Designing a helical minibinder against a PTS EIIA domain

The surface covered by the binder ran from the largely nonpolar face of a helix, across neighboring loops and strands, to a cluster of charged residues. It belonged to a PTS EIIA type-2 domain-containing protein, and the 63-residue minibinder lay against it with its second and third helices. All structures and outcomes described here came from computation, and none was checked by experiment.

Target sequence: MTQVIYEELLIIQSKAQTKRQILKELTKLMTDKGVITDTESFLDDVYQREAEGATGIGQGIAIPHGKSPSVRQTVIAAATLADPIPWETLDDRPVEIVILFAVQEGDKNKGHLQLLQKIAVLLARERFIKELKKAASIEELYILLTQND

Starting binder sequence: DDEREVDRLIRRVGGDDPEEVRQRLRRLFRAFERAGGSPDFRRRLLAFLAFEYGRELREEAAQ

In silico complex, binder last:
């Protein structure tokens, strides 16, 4: 199985105050790692999806995503936020955990949908959400996001 | 209730094969039940994924 989660793409206690700030922060990590070749093109796709409907699924969690020719390999970037921020959500609560999917265009196995399903199954576990909110280190967040289920 | 939610979401997803959509949504809903989260949160997760399935199907039809 191709690796999609990397410690270089994780942030603990980001000080971002807005959706735009955290999306730029996470995308910069992906660009710095070389998995995204055009930051603004990728962000434009993410914003197009945001305009179609809420990506905040509730309980302080958002799962924004984009599919773009600028994505060289499908990856997930994630952050916990020092303070909850405004986001369009299904339960009208602010967001404190952001899980950003970058999907390579032309993915033969409908890559982002399969990844969203995997992450959603983990998120359905009440304990998993509590542990994400308590994560104190990048290593701990990495272990949580890569756990088997 | 849970089966009614699946039936409702099948219509929102659309596509040419509603039985495939139904089987996928049922598998996800059962996985969410085993996870033990709140019923409201499980329904929100399922609705979110159903929206993404519909989005994916529209992209495939445009290719």
């Amino acid at each position: 199985m191709t690796q999609v989660i990397y410690e270089e793409l994780l942030i603990i206690q980001s000080k971002a105050q807005t959706k735009r700030q955290i999306l730029k922060e996470l995308t910069k990590l992906m660009t710095d790692k070389g998995v995204i070749t055009d930051t603004e093109s990728f962000l434009d796709d993410v914003y197009q999806r945001e305009a179609e409907g809420a990506t905040g699924i509730g309980q302080g969690i958002a799962i924004p995503h984009g599919k773009s020719p600028s994505v060289r390999q499908t990856v997930i970037a994630a952050a916990t936020l020092a303070d909850p921020i405004p986001w369009e959500t299904l339960d009208d609560r602010p967001v404190e955990i952001v899980i950003l999917f970058a999907v390579q265009e032309g993915d033969k196995n409908k890559g982002h949908l399969q990844l969203l399903q995997k992450i959603a199954v983990l998120l359905a576990r009440e304990r998993f959400i509590k542990e994400l909110k308590k994560a104190a280190s990048i290593e701990e967040l990495y272990i949580l996001l890569t756990q088997n289920d | 209730d849970d089966e009614r939610e699946v039936d409702r979401l099948i219509r929102r997803v659309g596509g040419d094969d509603p039985e495939e959509v139904r089987q996928r949504l049922r598998r996800l809903f059962r996985a969410f039940e085993r996870a033990g989260g709140s019923p409201d949160f499980r329904r929100r997760l399922l609705a979110f994924l159903a929206f993404e399935y519909g989005r994916e199907l529209r992209e495939e039809a445009a290719q």

Each step was compared with the parent sequence, the best design up to that point. Substitutions always refer to the binder.

Step 1 combined F32A, F48H and F51K. On the target, F32 had rested against A120, V121 and A124, F48 against I57 and I63, and F51 against R49 and E52. Predicted binding was far weaker, and no reliable placement of the binder emerged. Losing three phenyl rings at once probably removed too much nonpolar contact.

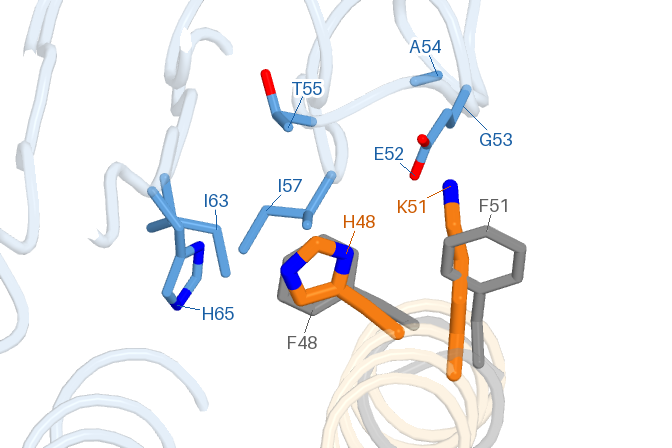
F48H and F51K near target E52, I57, I63 and H65, with old side chains gray, new ones orange and target residues blue. Only one of the repeated predictions is pictured each time, with dashes for its possible hydrogen bonds; the text counts only contacts that most of the models share.

Step 2 introduced Q23E, R24E and F41R. Q23 had no lasting contact, R24 grazed target Q117, and F41 lay against target I57, G58, Q59, A124 and I129. Predicted affinity was essentially unchanged. R41 formed a salt bridge with target E126 and hydrogen bonds to Q59 and the backbone of L123 and A124. These polar contacts may have compensated for the lost ring.

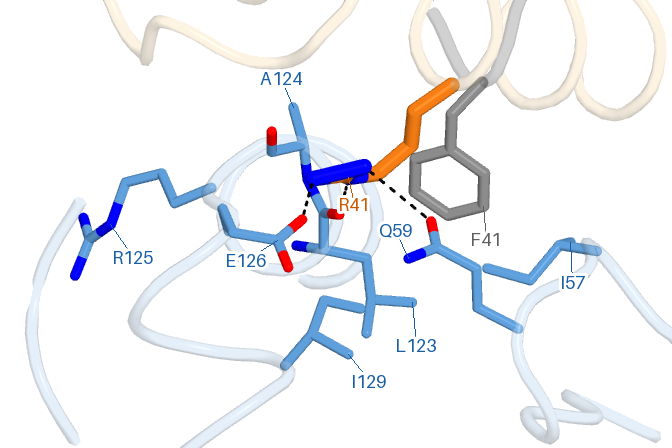
F41R with target Q59, L123, A124 and E126.

Step 3, L49A, shortened a leucine that touched target L116, Q117 and A120. The variant was level with the parent by the score. A49 made no persistent contact, while binder E56 gained a hydrogen bond to target H112. Despite its nonpolar partners, the leucine appeared dispensable.

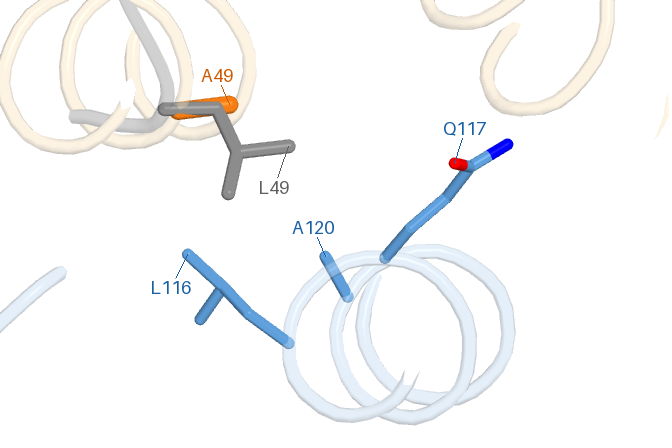
L49A beside target L116, Q117 and A120.

In step 4, F51V and R55A altered two residues that leaned on target R49 and E52, with R55 also forming a salt bridge to that glutamate. Predicted affinity decreased, and the binder's position became uncertain. The two smaller side chains may have left this charged patch poorly covered.

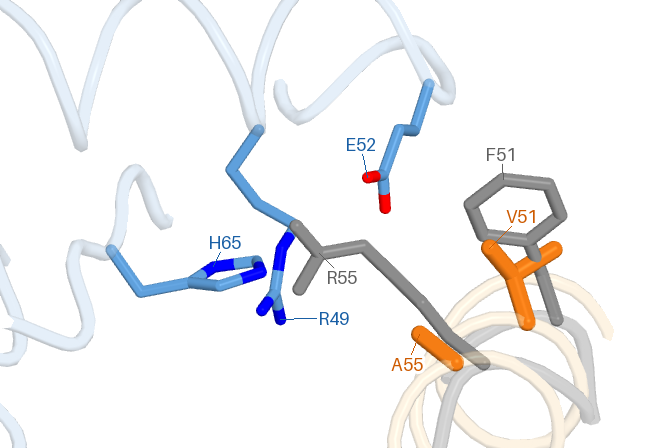
R55A and F51V near target R49, E52 and H65.

Step 5 made F41Q alone, replacing the ring that lay between the target's I57–Q59 loop and its A124 and I129. Predicted binding was stronger, and this variant became the parent sequence. Q41 touched target Q59 and hydrogen-bonded to the backbone of L123. Binder R44 gained a hydrogen bond to the backbone of target I57, and binder L45 reached target A120. A neutral amide plausibly suited the available backbone groups, although arginine had made similar bonds without a gain in step 2.

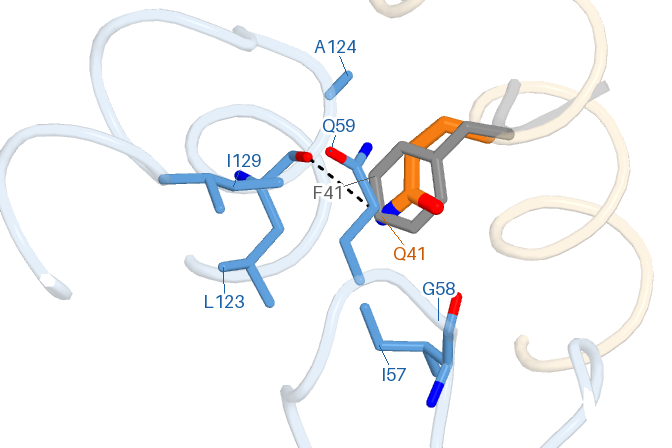
F41Q among target I57, Q59, L123 and A124.

Step 6 brought together F51W, E52N and E60L. F51 had rested on target R49 and E52, binder E52 had a salt bridge to target R49 and a hydrogen bond to H65, and E60 skimmed target K110. The result was far inferior by the score. W51 now lay on target G53, N52 bonded to the backbone of target A54, and L60 touched target L113. Loss of the salt bridge was a plausible cause, though the bulky tryptophan could also have contributed.

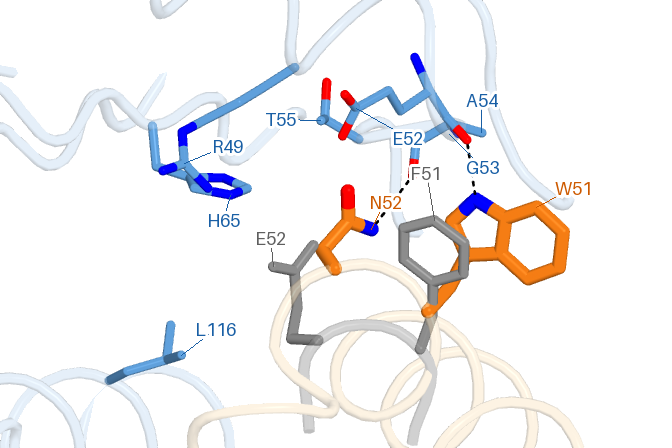
E52N and F51W with target R49, G53, A54 and H65.

Step 7 paired S38H with R55S. S38, in a binder loop, only brushed target E126, whereas R55 formed its salt bridge with target E52. Predicted affinity fell. H38 scarcely reached target A124, and S55 kept only a marginal contact with the glutamate. The missing charge pair offered the simpler explanation.

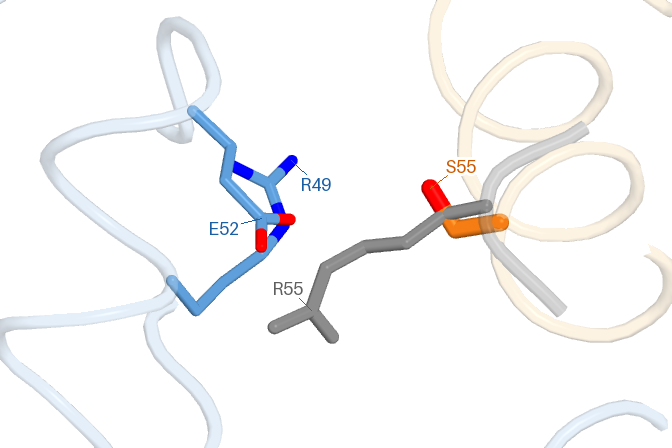
R55S opposite target R49 and E52.

Step 8, R24A, removed a positive charge that sat near the likewise positive target K110. Predicted binding stayed about the same. A24 made no lasting contact, and any repulsion relieved at this peripheral site was apparently minor.

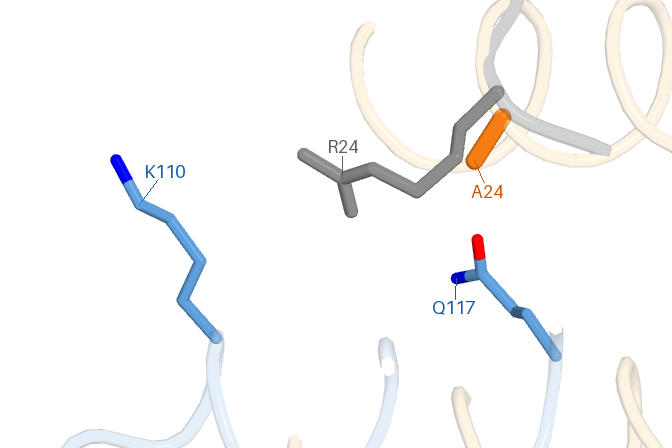
R24A with target K110 and Q117.

Step 9, F51Y, added a hydroxyl to the ring lying on target R49 and E52. The score did not separate variant from parent. Y51 stayed against the arginine and hydrogen-bonded to the glutamate, while binder A35 and G37 lost contact with target A124. The gain and losses may have offset each other.

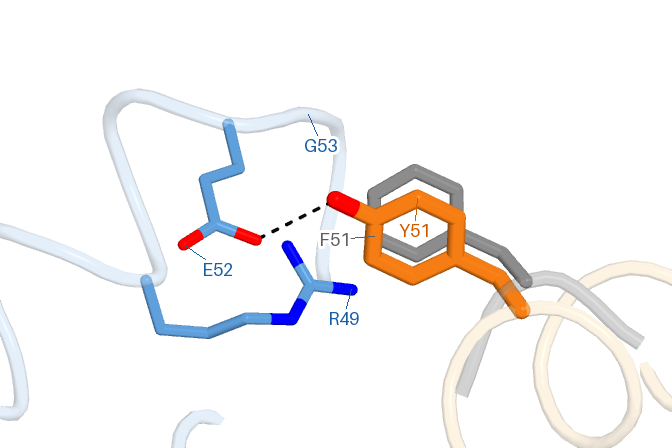
F51Y near target R49, E52 and G53.

Step 10, F32W, enlarged the ring covering target A120, V121 and A124. Predicted binding was weaker. W32 touched the same three residues, but binder A35 lost its contact with target A124, and binder G37 its backbone hydrogen bond there. The indole may have been too large for a close fit, although those same losses had been tolerated in step 9.

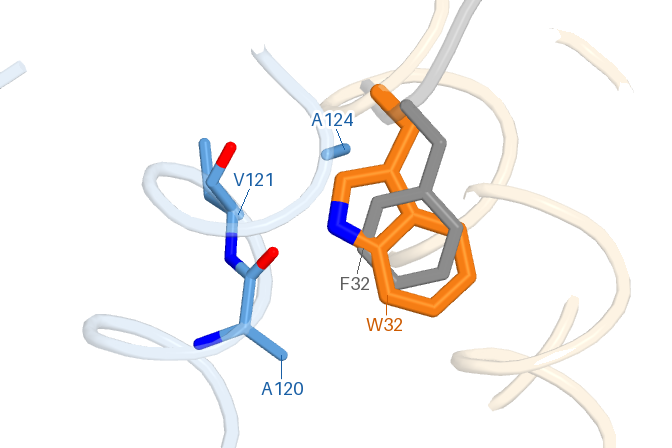
F32W against target A120, V121 and A124.

In step 11, F48Y modified a ring that by now contacted target I57, I63, H65 and L116. Predicted affinity held steady. Y48 lay against target T55, I57 and I63 and hydrogen-bonded to the I63 backbone, which suggested that the site could accommodate a hydroxyl by giving it a partner.

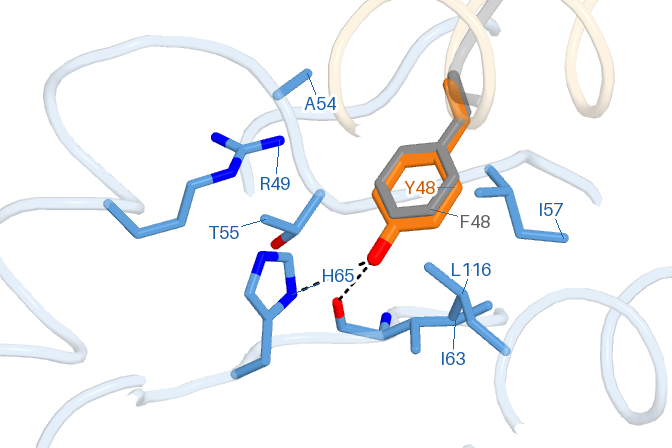
F48Y among target T55, I57, I63, H65 and L116.

Step 12 combined R44P, Y53H and R55Q. R44 had bonded to the backbone of target I57 and touched G58, L90 and D91. Y53 had lain on target L113 and bonded to Q117, and R55 had paired with target E52. Predicted affinity decreased sharply, leaving no dependable model of the complex. Proline lacks the backbone NH used in helical hydrogen bonds and may have distorted the third helix, but the other substitutions could have shared the blame.

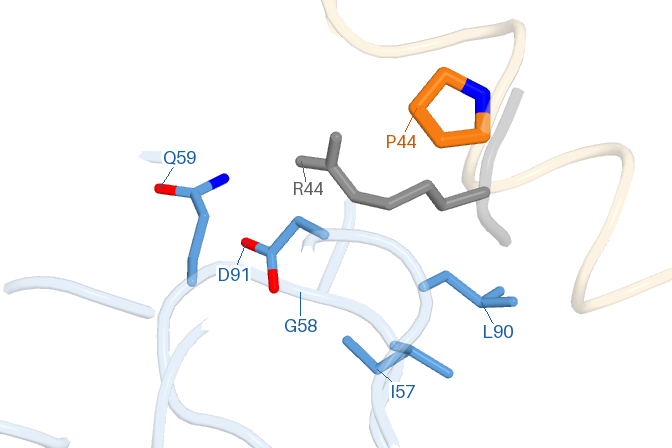
R44P overlaid on the parent's pose, near target I57, G58, L90 and D91.

Step 13 introduced E52D and E56Q. Binder E52 engaged target R49 and H65, while E56 formed a salt bridge with target K67 and touched L113. The variant was superior by the score and became the new parent. D52 kept both the salt bridge and the hydrogen bond and also touched target L116, while Q56 lay against target K110. A shorter acid may have allowed a closer fit, though neither substitution was tried alone.

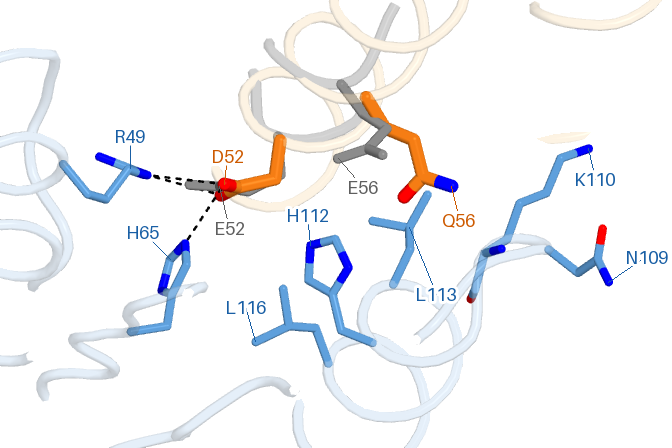
E52D and E56Q with target R49, H65, K110 and L116.

Step 14 made R55A and E59Q, at residues that formed salt bridges with target E52 and K67, respectively. Predicted binding was much weaker. Neither new side chain held a contact, and binder D52 lost touch with target L116. The two charge pairs had probably helped to anchor this end of the helix.

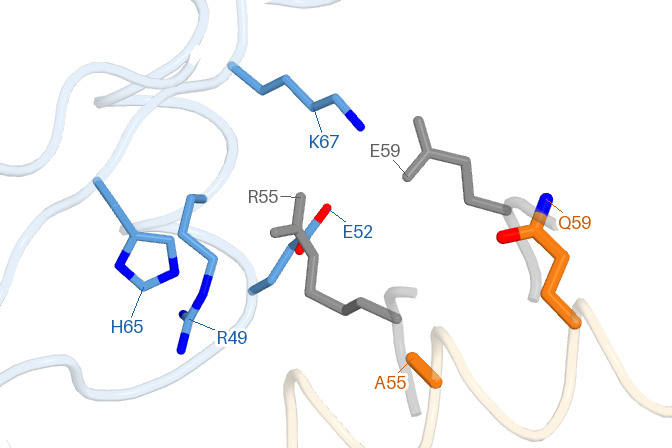
R55A and E59Q near target R49, E52, H65 and K67.

Step 15 comprised F48R, F51Y and E60K. F48 had contacted target T55, I57, I63, H65 and L116, F51 had covered target R49, E52 and G53, and E60 had no regular partner. A large decrease in predicted affinity followed, and the binder could not be placed with confidence. Since F51Y had been tolerated in an earlier parent, the likeliest cause was the charge of R48 in a largely nonpolar site.

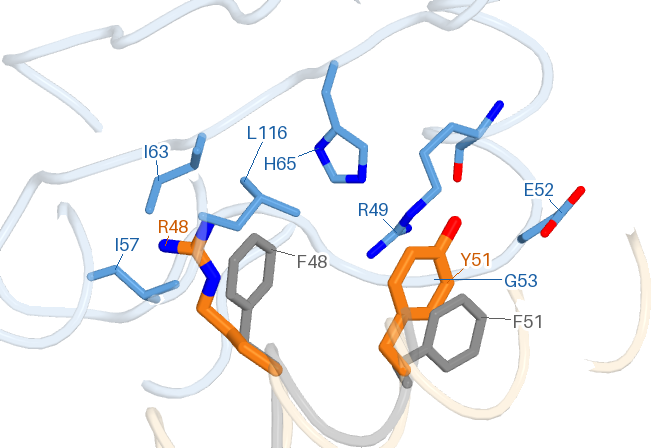
F48R and F51Y overlaid on the parent's pose, with target R49, E52, I57, I63 and L116.

Step 16, A31Q, lengthened a second-helix residue that just reached target V121. Predicted binding was no different to speak of. Q31 rested on that valine and hydrogen-bonded to target Q117, a bond that perhaps did little more than replace one to water.

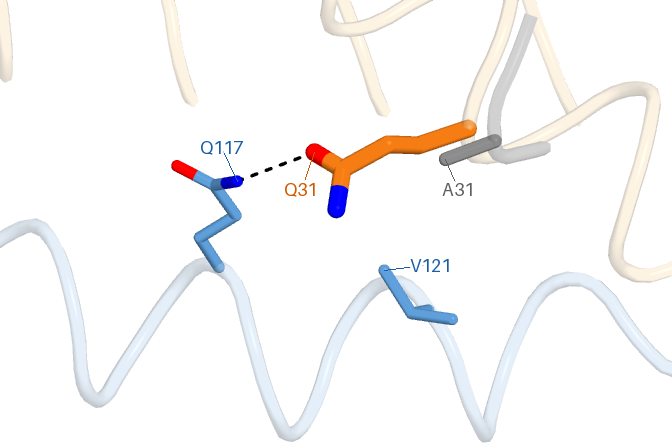
A31Q beside target Q117 and V121.

Step 17 combined A31Q with R44N and F51L. A31 lay at the edge of target V121, R44 bonded to the backbone of target I57 and touched G58, L90 and D91, and F51 covered target R49, E52 and G53. Predicted affinity increased, and all three substitutions were kept. Q31 bonded to target Q117, N44 preserved the backbone bond and the L90 contact, and L51 had the same partners as the phenylalanine. Because A31Q alone had been neutral, the gain probably involved the more compact residues at 44 or 51.

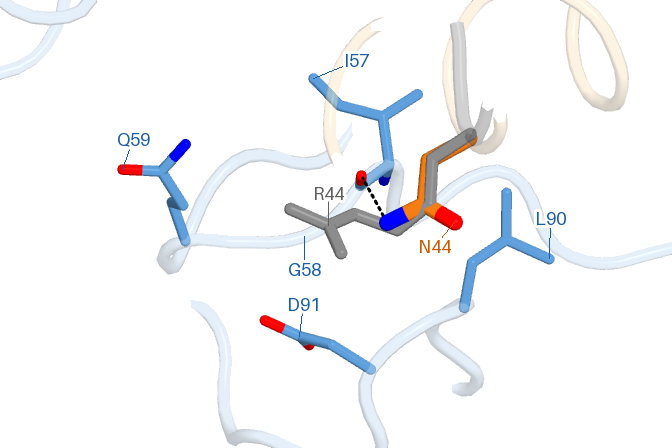
R44N with target I57, G58, L90 and D91.

This variant was the best overall, carrying A31Q, F41Q, R44N, F51L, E52D and E56Q. Its interface was modelled with confidence, and its predicted binding was far stronger than that of the starting design.

Final binder sequence: DDEREVDRLIRRVGGDDPEEVRQRLRRLFRQFERAGGSPDQRRNLLAFLALDYGRQLREEAAQ

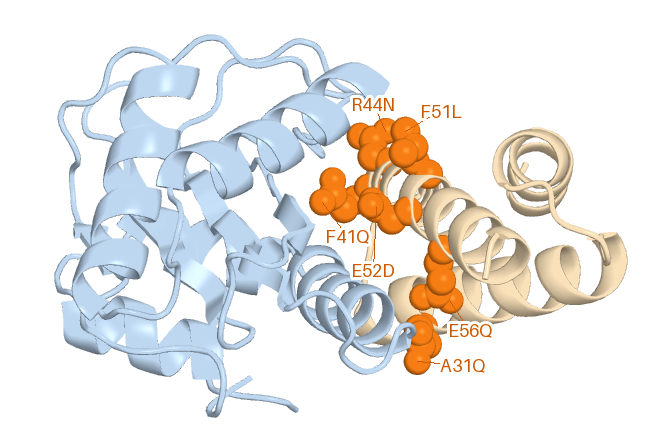
The final complex, with the target pale blue, the binder pale orange and side chains that differ from the start as orange spheres.

Taken together, the predictions favored a nonpolar center flanked by polar contacts. At binder position 32 they preferred phenylalanine to tryptophan over target A120, V121 and A124. Position 48 accepted phenylalanine or tyrosine against target I57 and I63, and L45 packed between I57 and the target helix, whereas L49 could be trimmed. Neutral amides suited positions 41 and 44, where they reached the backbone of target L123 and I57. Glutamine at 41 was the only gain traced to a single substitution.

At the charged end, the favored designs had leucine at binder position 51, aspartate at 52 facing target R49 and H65, arginine at 55 facing target E52, glutamine at 56, and glutamate at 59 facing target K67. The predictions argued against removing those salt bridges, shrinking F32, placing arginine or histidine at 48, or putting proline in the third helix, although each of these was tried only alongside other substitutions.